A protein surface built largely of loops, rich in glycine and ringed by charged residues, poses an awkward chemical problem. It offers few side chains to grip, and its exposed polar groups are already well served by water. The target here, a bacterial sulfurtransferase, presented such a surface to a nanobody. Nothing was measured at the bench: all structures and all effects on binding were predicted by a model.

Target sequence: MSDTMTPEELEQKLKGGNPPQVLDVRRKTDRESDPAMIPGAEWKDPEQVGEWGAALGSREVVVYCARGGSVSRSVQENLRQKNIDAKFIEGGLEAWKRSGRSVEKP

Starting nanobody, numbered sequentially rather than by an antibody scheme: QVQLVESGGGLVQAGGSLRLSCAASGFTFKVYATRWYRQAPGKEREWVAAINSDDGKTYYADSVKGRFTISRDNAKNTVYLQMNSLKPEDTAVYYCNVAYADSLGRLRFYWGQGTQVTVSA

Predicted starting complex, target first:
């Protein structure tokens, strides 16, 4: 239904027993300049979505990039071609941090 | 403050069973859920099962559903993972994970040190 999820909505799901799979799809350079990540997230190279997207299981998927812009939308579109209904975080990692929510360093 | 200690791992033949324990202490804040994850050599960490603190509802990954059972003993502050019908592909380090609120109400995760499970063919 919705293409996106707010930081608050993601936090509620992360508190639960069956959290979504959270994928950090920032480009390598953005990740190197700010290595902090949403708790529990895994980095996935957005240029390799064709490969790793095919290996995703049945869990709910949420992706994020730096600001919730074109990279997140491009990854989401690729995953939808694989029948994976992924959402992305509104405003990306920046919005997560601005909302006062904690990050983890890898 | 927060401490999670996993135990119960070991070597077992395929078809066998193990029960893992996760003993929690030091939580002065709200705990939302306790979870088990596992990580096989050279692979990403994988969610396995969880139990909610408020309603006790349980959740399982498809790969373990029907074989693994998560349970909680509130008197002992301990969460268990009963693993039956073990397969070689269940070989991994198993980690206990707690989702909780810190003193500022922010979502945090705490991870135990892990316990090794090895399933031989």
């Amino acid at each position: 239904m919705s293409d996106t999820m707010t930081p608050e909505e993601l936090e509620q799901k992360l508190k639960g027993g069956n959290p979504p799979q959270v994928l950090d799809v920032r480009r390598k350079t953005d990740r190197e300049s700010d290595p902090a990540m949403i708790p529990g997230a895994e980095w996935k190279d957005p240029e390799q979505v064709g490969e790793w997207g095919a290996a995703l299981g049945s869990r709910e998927v949420v992706v994020y990039c730096a600001r919730g812009g074109s990279v997140s939308r491009s990854v989401q579109e690729n995953l939808r071609q694989k029948n994976i209904d992924a959402k992305f975080i509104e405003g990306g990692l920046e919005a997560w941090k601005r909302s006062g929510r904690s990050v983890e360093k890898p | 403050q927060v401490q999670l200690v996993e135990s119960g791992g070991g070597l077992v033949q395929a078809g066998g069973s193990l029960r893992l324990s996760c003993a929690a202490s030091g939580f002065t804040f709200k705990v939302y859920a306790t979870r088990w994850y596992r990580q096989a050599p050279g692979k990403e960490r994988e969610w396995v099962a969880a139990i909610n603190s408020d309603d006790g509802k349980t959740y399982y990954a498809d790969s373990v559903k029907g074989r693994f059972t998560i349970s909680r003993d509130n008197a002992k502050n301990t969460v268990y993972l009963q693993m039956n019908s073990l397969k070689p592909e269940d070989t991994a380090v198993y980690y206990c994970n707690v989702a909780y609120a810190d003193s500022l109400g922010r979502l945090r995760f705490y991870w135990g040190q892990g316990t090794q499970v090895t399933v031989s063919a």

In this first baseline, the binder's CDR1, CDR2 and framework W47 gathered around the target's helix end at L14 and K15 and the following loop, G16 to P19. CDR3 reached across to the target's P39, G40 and S102.

The first variant combined N52->D, R108->I and F109->H. In CDR2, N52 had hydrogen-bonded to the backbone of target G17. In CDR3, R108 had grazed target S102, and F109 had rested on target L14, P39 and G40. The result was a large predicted loss. No reliable pose emerged, so the responsible change could not be identified.

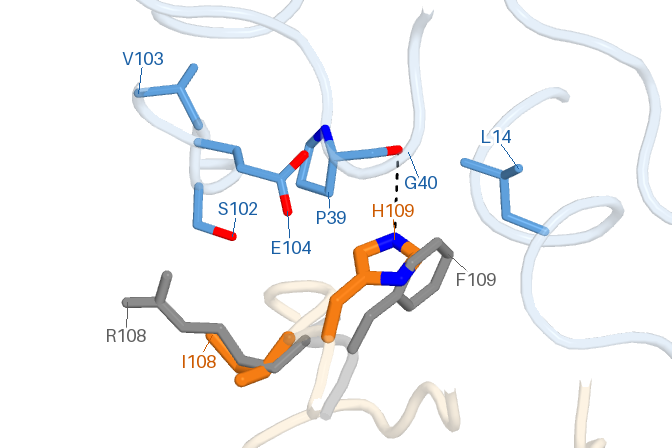
F109->H and R108->I near target L14, P39, G40 and S102, with old side chains gray, new ones orange and target residues blue. Each close-up shows one of several predicted models, with close polar atoms joined by dashes; the text counts only contacts that most of the models share.

Next came A33->L, Y59->N and L107->M. A33 in CDR1 had brushed target K15 to G17, and Y59 in CDR2 had lain against target G17 and N18. L107 in CDR3 had contacted target E11, L14 and K15, with a backbone hydrogen bond to S102. These changes were predicted to impair binding severely. The model could not place the binder confidently, although methionine preserved the nonpolar character of position 107.

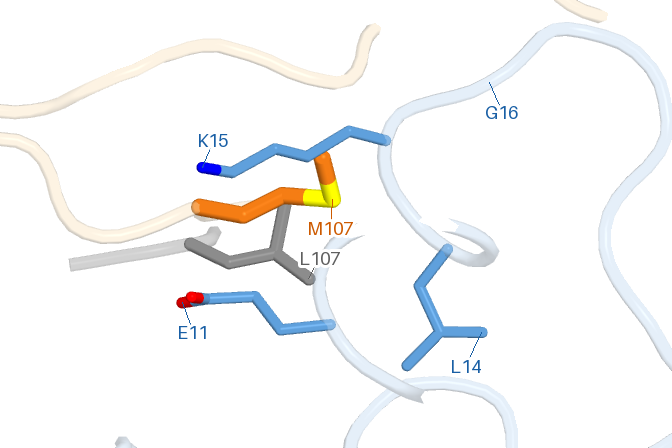
L107->M, overlaid on the baseline pose, near target E11, L14 and K15.

A50->V enlarged a CDR2 residue that sat against target G17, while L107->Q replaced the leucine on the target's helix. The pair was predicted to destabilize the complex greatly. The pose became uncertain, perhaps because valine crowded the loop or because a polar amide suited target L14 poorly.

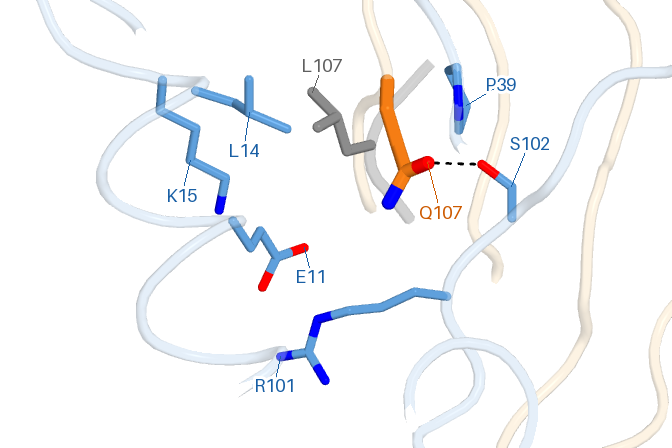
L107->Q near target E11, L14, K15 and S102.

F109->R, made alone, removed the ring that had covered target L14, P39 and G40. It brought a predicted gain and became the baseline. Arginine kept contact with target P39 and formed a salt bridge to target E104. Its long chain probably preserved some packing while delivering a positive charge to a carboxylate that phenylalanine could not use.

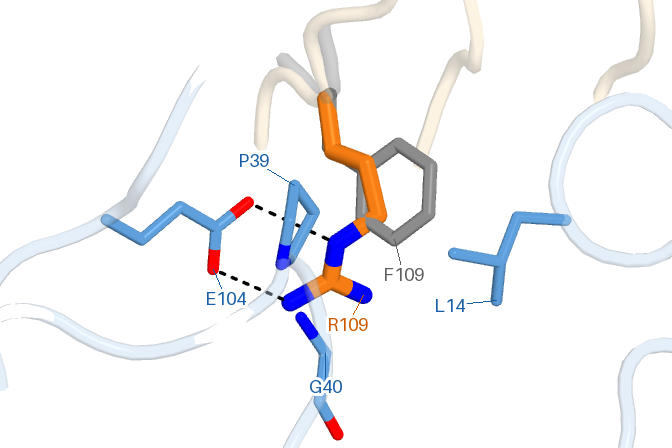
F109->R among target L14, P39, G40 and E104.

R35->G, Y59->W and L107->S followed. Binder R35 had hydrogen-bonded to the backbone of target L14 and G16 and leaned on P19. Y59 had covered target G17 and N18, and L107 now lay on target E11 and L14. The variant was far inferior by the score. It had no dependable pose, plausibly because it gave up both hydrogen-bond donors and nonpolar surface.

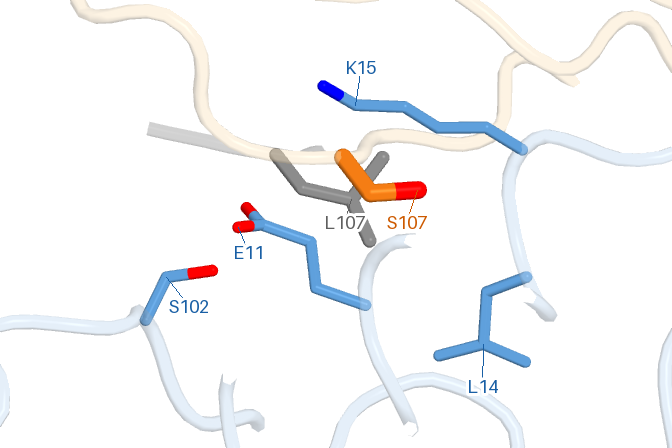
L107->S near target E11, L14, K15 and S102.

Y59->T and R108->N altered residues resting on the target's G17 and N18 and on its S102, respectively. A large predicted loss followed. Threonine retained only the contact with N18, and asparagine scarcely reached S102. Thinner packing at either site may have been responsible.

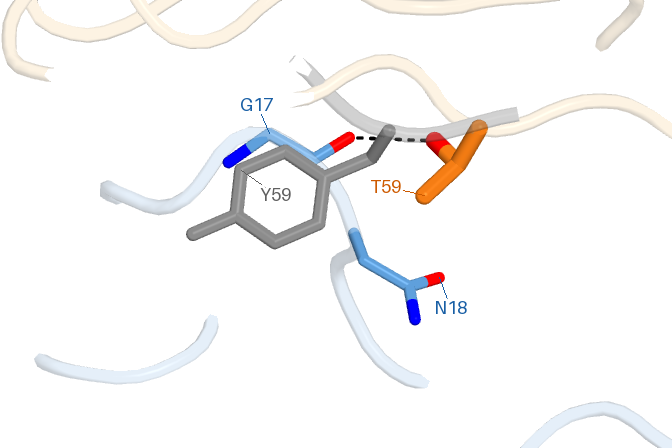
Y59->T beside target G17 and N18.

Y32->D took away a CDR1 ring lying against target K15, and L107->K replaced the leucine on target E11 and L14. Together they were predicted to weaken binding sharply. No trustworthy pose remained. Both new charges had opposite charges nearby, but pairing on an exposed surface may not have repaid the lost packing.

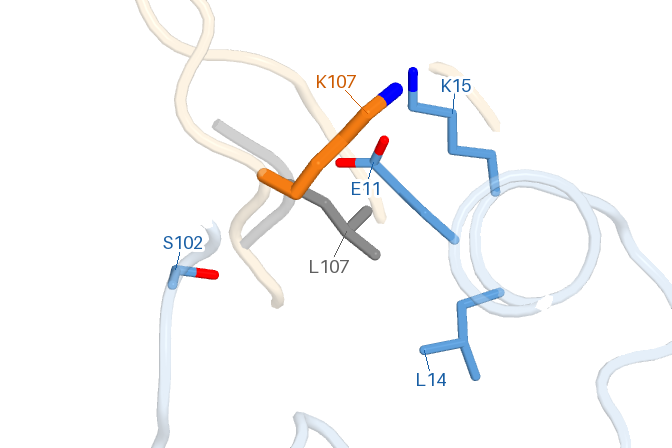
L107->K, overlaid on the baseline pose, near target E11, L14 and K15.

Y59->F removed the hydroxyl from the ring over target G17 and N18, and R106->W replaced a CDR3 arginine that only skimmed target G100 and S102. This variant was predicted to destabilize the complex substantially. Both new residues kept much the same contacts as the old ones, so the contacts did not explain the result.

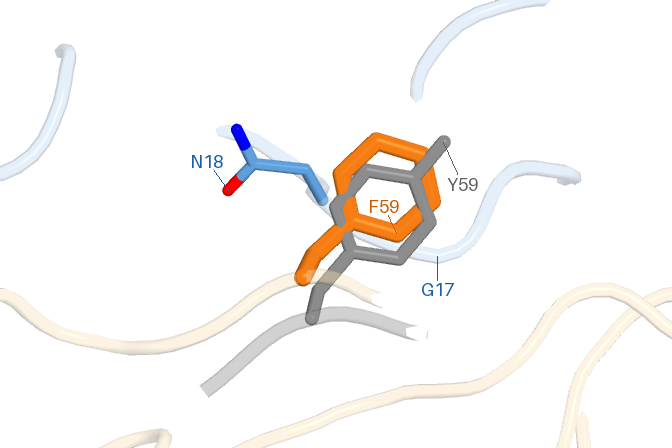
Y59->F beside target G17 and N18.

Another variant joined A50->I, L107->E and R109->L. A50 had touched target G17, L107 had met target E11 and L14, and R109 had paired with target E104. The predicted loss was large. Without a credible pose the reasons were speculative, but leucine could not form the salt bridge, and glutamate might have been repelled by target E11.

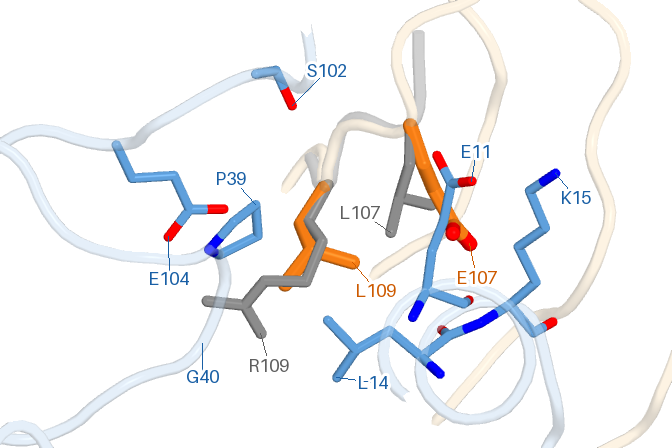
L107->E and R109->L, overlaid on the baseline pose, near target E11, L14, P39 and E104.

Y32->E, Y59->V and R109->H changed the residues facing the target's K15, its G17 and N18, and its P39 and E104, respectively. By the score, the combination was greatly inferior. Its placement was uncertain. Histidine, short and mostly neutral, was probably a poor partner for E104, though two rings had also been removed.

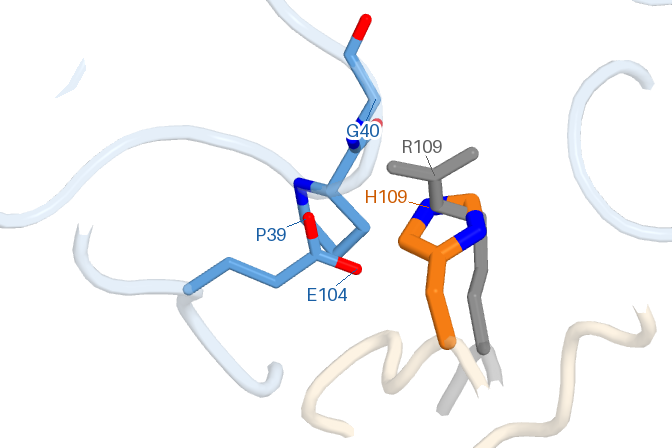
R109->H, overlaid on the baseline pose, near target P39, G40 and E104.

A33->S, Y59->S and A101->S introduced serines. A33 had lightly touched target K15 to G17, Y59 had covered target G17 and N18, and A101 in CDR3 had made no steady contact. The set was predicted to improve binding and was carried forward. S33 hydrogen-bonded to the backbone of target K15 and G16, while S59 only grazed the loop and S101 stayed clear. Binder R35 traded contact with target P19 for G17. A small hydroxyl satisfying exposed backbone was a plausible explanation, but no variant isolated it.

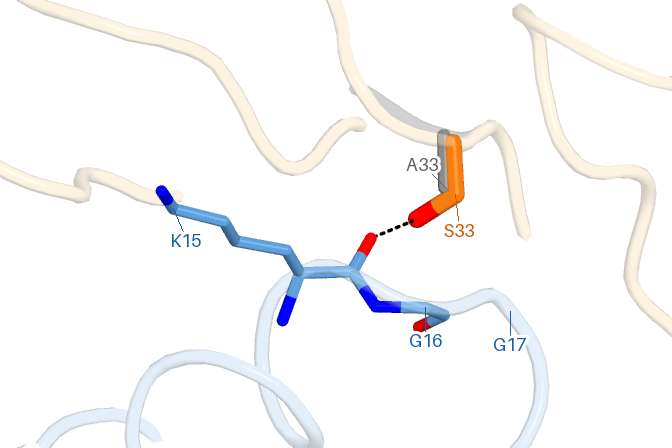
A33->S beside target K15, G16 and G17.

N52->A removed the side chain bonded to the backbone of target G17, and R106->K shortened the residue skimming target G100 and S102. The pair was predicted to stabilize the complex and became the baseline. A52 settled against target G16, while K106 hydrogen-bonded to the backbone of target G100 and rested on S102. Binder S59 gained a backbone-to-backbone bond with target G17, although S33 and R35 each gave up a backbone bond. Smaller CDR2 side chains may have let the two main chains meet, but the lysine could equally have helped.

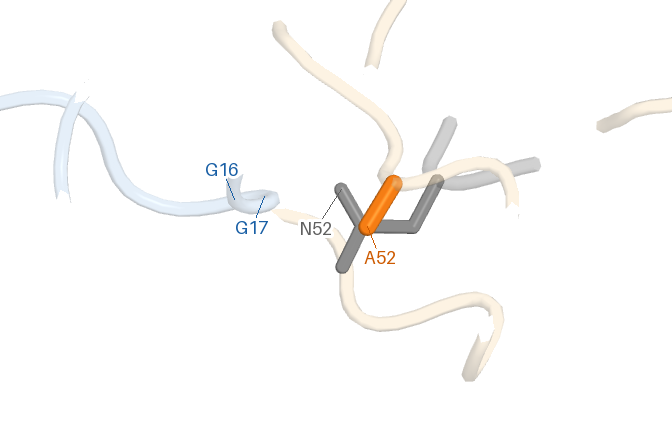
N52->A beside target G16 and G17.

F29->G, S53->L and S103->P fell in CDR1, CDR2 and CDR3, at positions with no steady target contact. The variant was superior by the score and was kept. The new residues also stayed off the target, but binder S33 regained its bond to the backbone of K15, A50 gained contact with G17, and R35 left P19. The effect was presumably indirect, perhaps through loop shape.

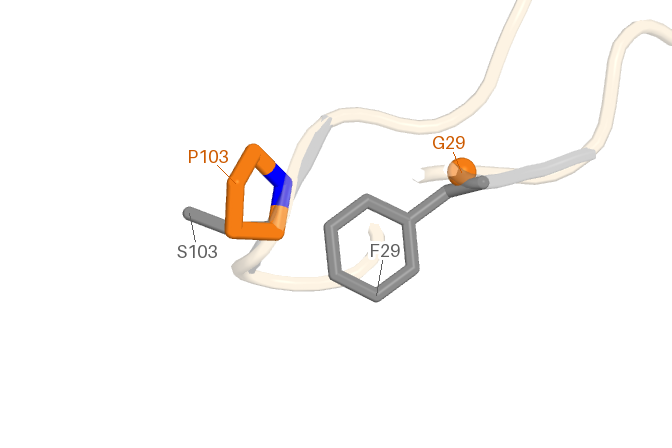
F29->G and S103->P, with no target residue close enough to be drawn.

Y32->G, S33->T and L107->K altered the ring on target K15, the hydroxyl bonded to that residue's backbone, and the leucine on target E11 and L14. They were predicted to impair binding heavily. No confident pose was found, possibly because the helix end had lost packing from both CDR1 and CDR3.

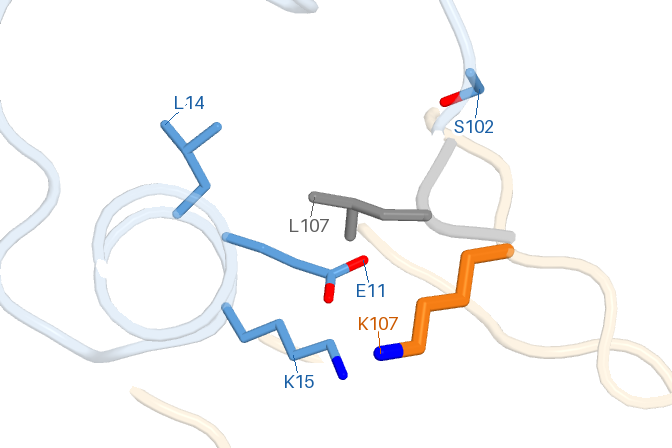
L107->K, overlaid on the baseline pose, near target E11, L14, K15 and S102.

S33->A, A52->N and S59->Y restored starting residues. S33 had bonded to the backbone of target K15, A52 had sat on target G16, and S59 had bonded to target G17 and touched N18. This produced a large predicted loss. A33 and N52 only brushed the loop, and Y59 covered G17 and N18 without the hydrogen bonds. Binder R35 and W47 recovered some contacts, apparently too little to replace the close backbone pairing.

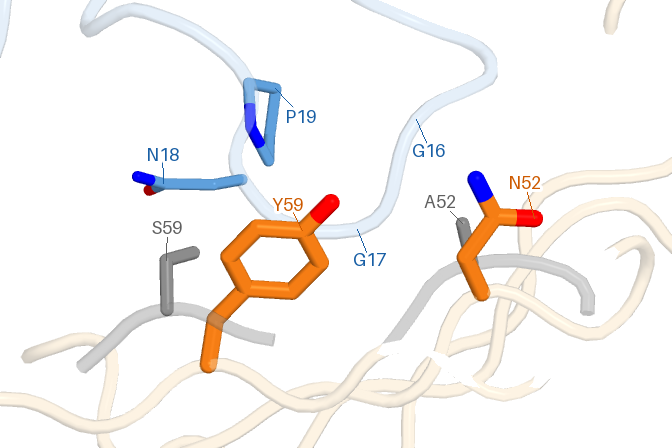
S59->Y and A52->N beside target G16, G17, N18 and P19.

I51->V trimmed a CDR2 residue that had grazed target G17, and S59->L replaced the serine bonded to that glycine. The complex was predicted to be much less stable. The pose shifted, V51 lost contact, and L59 merely rested on G17. Binder S33 and R35 gained bonds to the backbone of target G16, but the pairing at G17 was gone, probably because leucine was too bulky and lacked a hydroxyl.

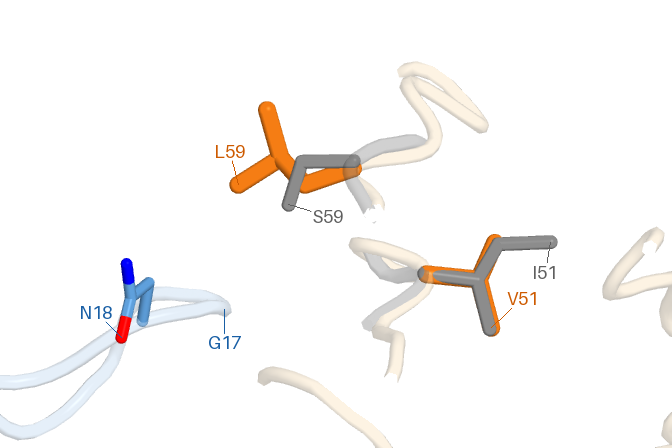
S59->L and I51->V near target G17 and N18, with the old binder overlaid on the new pose.

The best design overall carried F29->G, A33->S, N52->A, S53->L, Y59->S, A101->S, S103->P, R106->K and F109->R. It was far superior to the start by the score, with a confidently predicted interface.

Final sequence: QVQLVESGGGLVQAGGSLRLSCAASGFTGKVYSTRWYRQAPGKEREWVAAIALDDGKTSYADSVKGRFTISRDNAKNTVYLQMNSLKPEDTAVYYCNVAYSDPLGKLRRYWGQGTQVTVSA

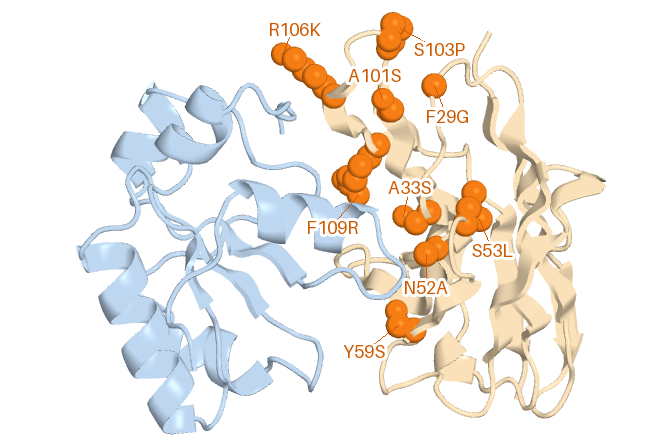
The final complex, with the target pale blue, the binder pale orange and side chains that differ from the start as orange spheres.

Against the target's K15 to P19 stretch, the predictions favored small binder residues that could approach the backbone: serines at 33 and 59, and alanines at 50 and 52. Binder R35 supplied a further bond to the backbone of target L14. At the helix end, they favored keeping binder Y32 on target K15 and L107 on target E11 and L14. Every variant replacing either lost its confident pose, although each also carried other changes.

In CDR3, the predictions favored long, positively charged side chains: K106 reaching the backbone of target G100, R108 resting on target S102, and R109 pairing with target E104. Only the last was supported by a single change. The choices to avoid, on this computed evidence, were added bulk against the glycine loop, polar or charged replacements for the residues covering the helix end, and loss of the positive charge facing target E104.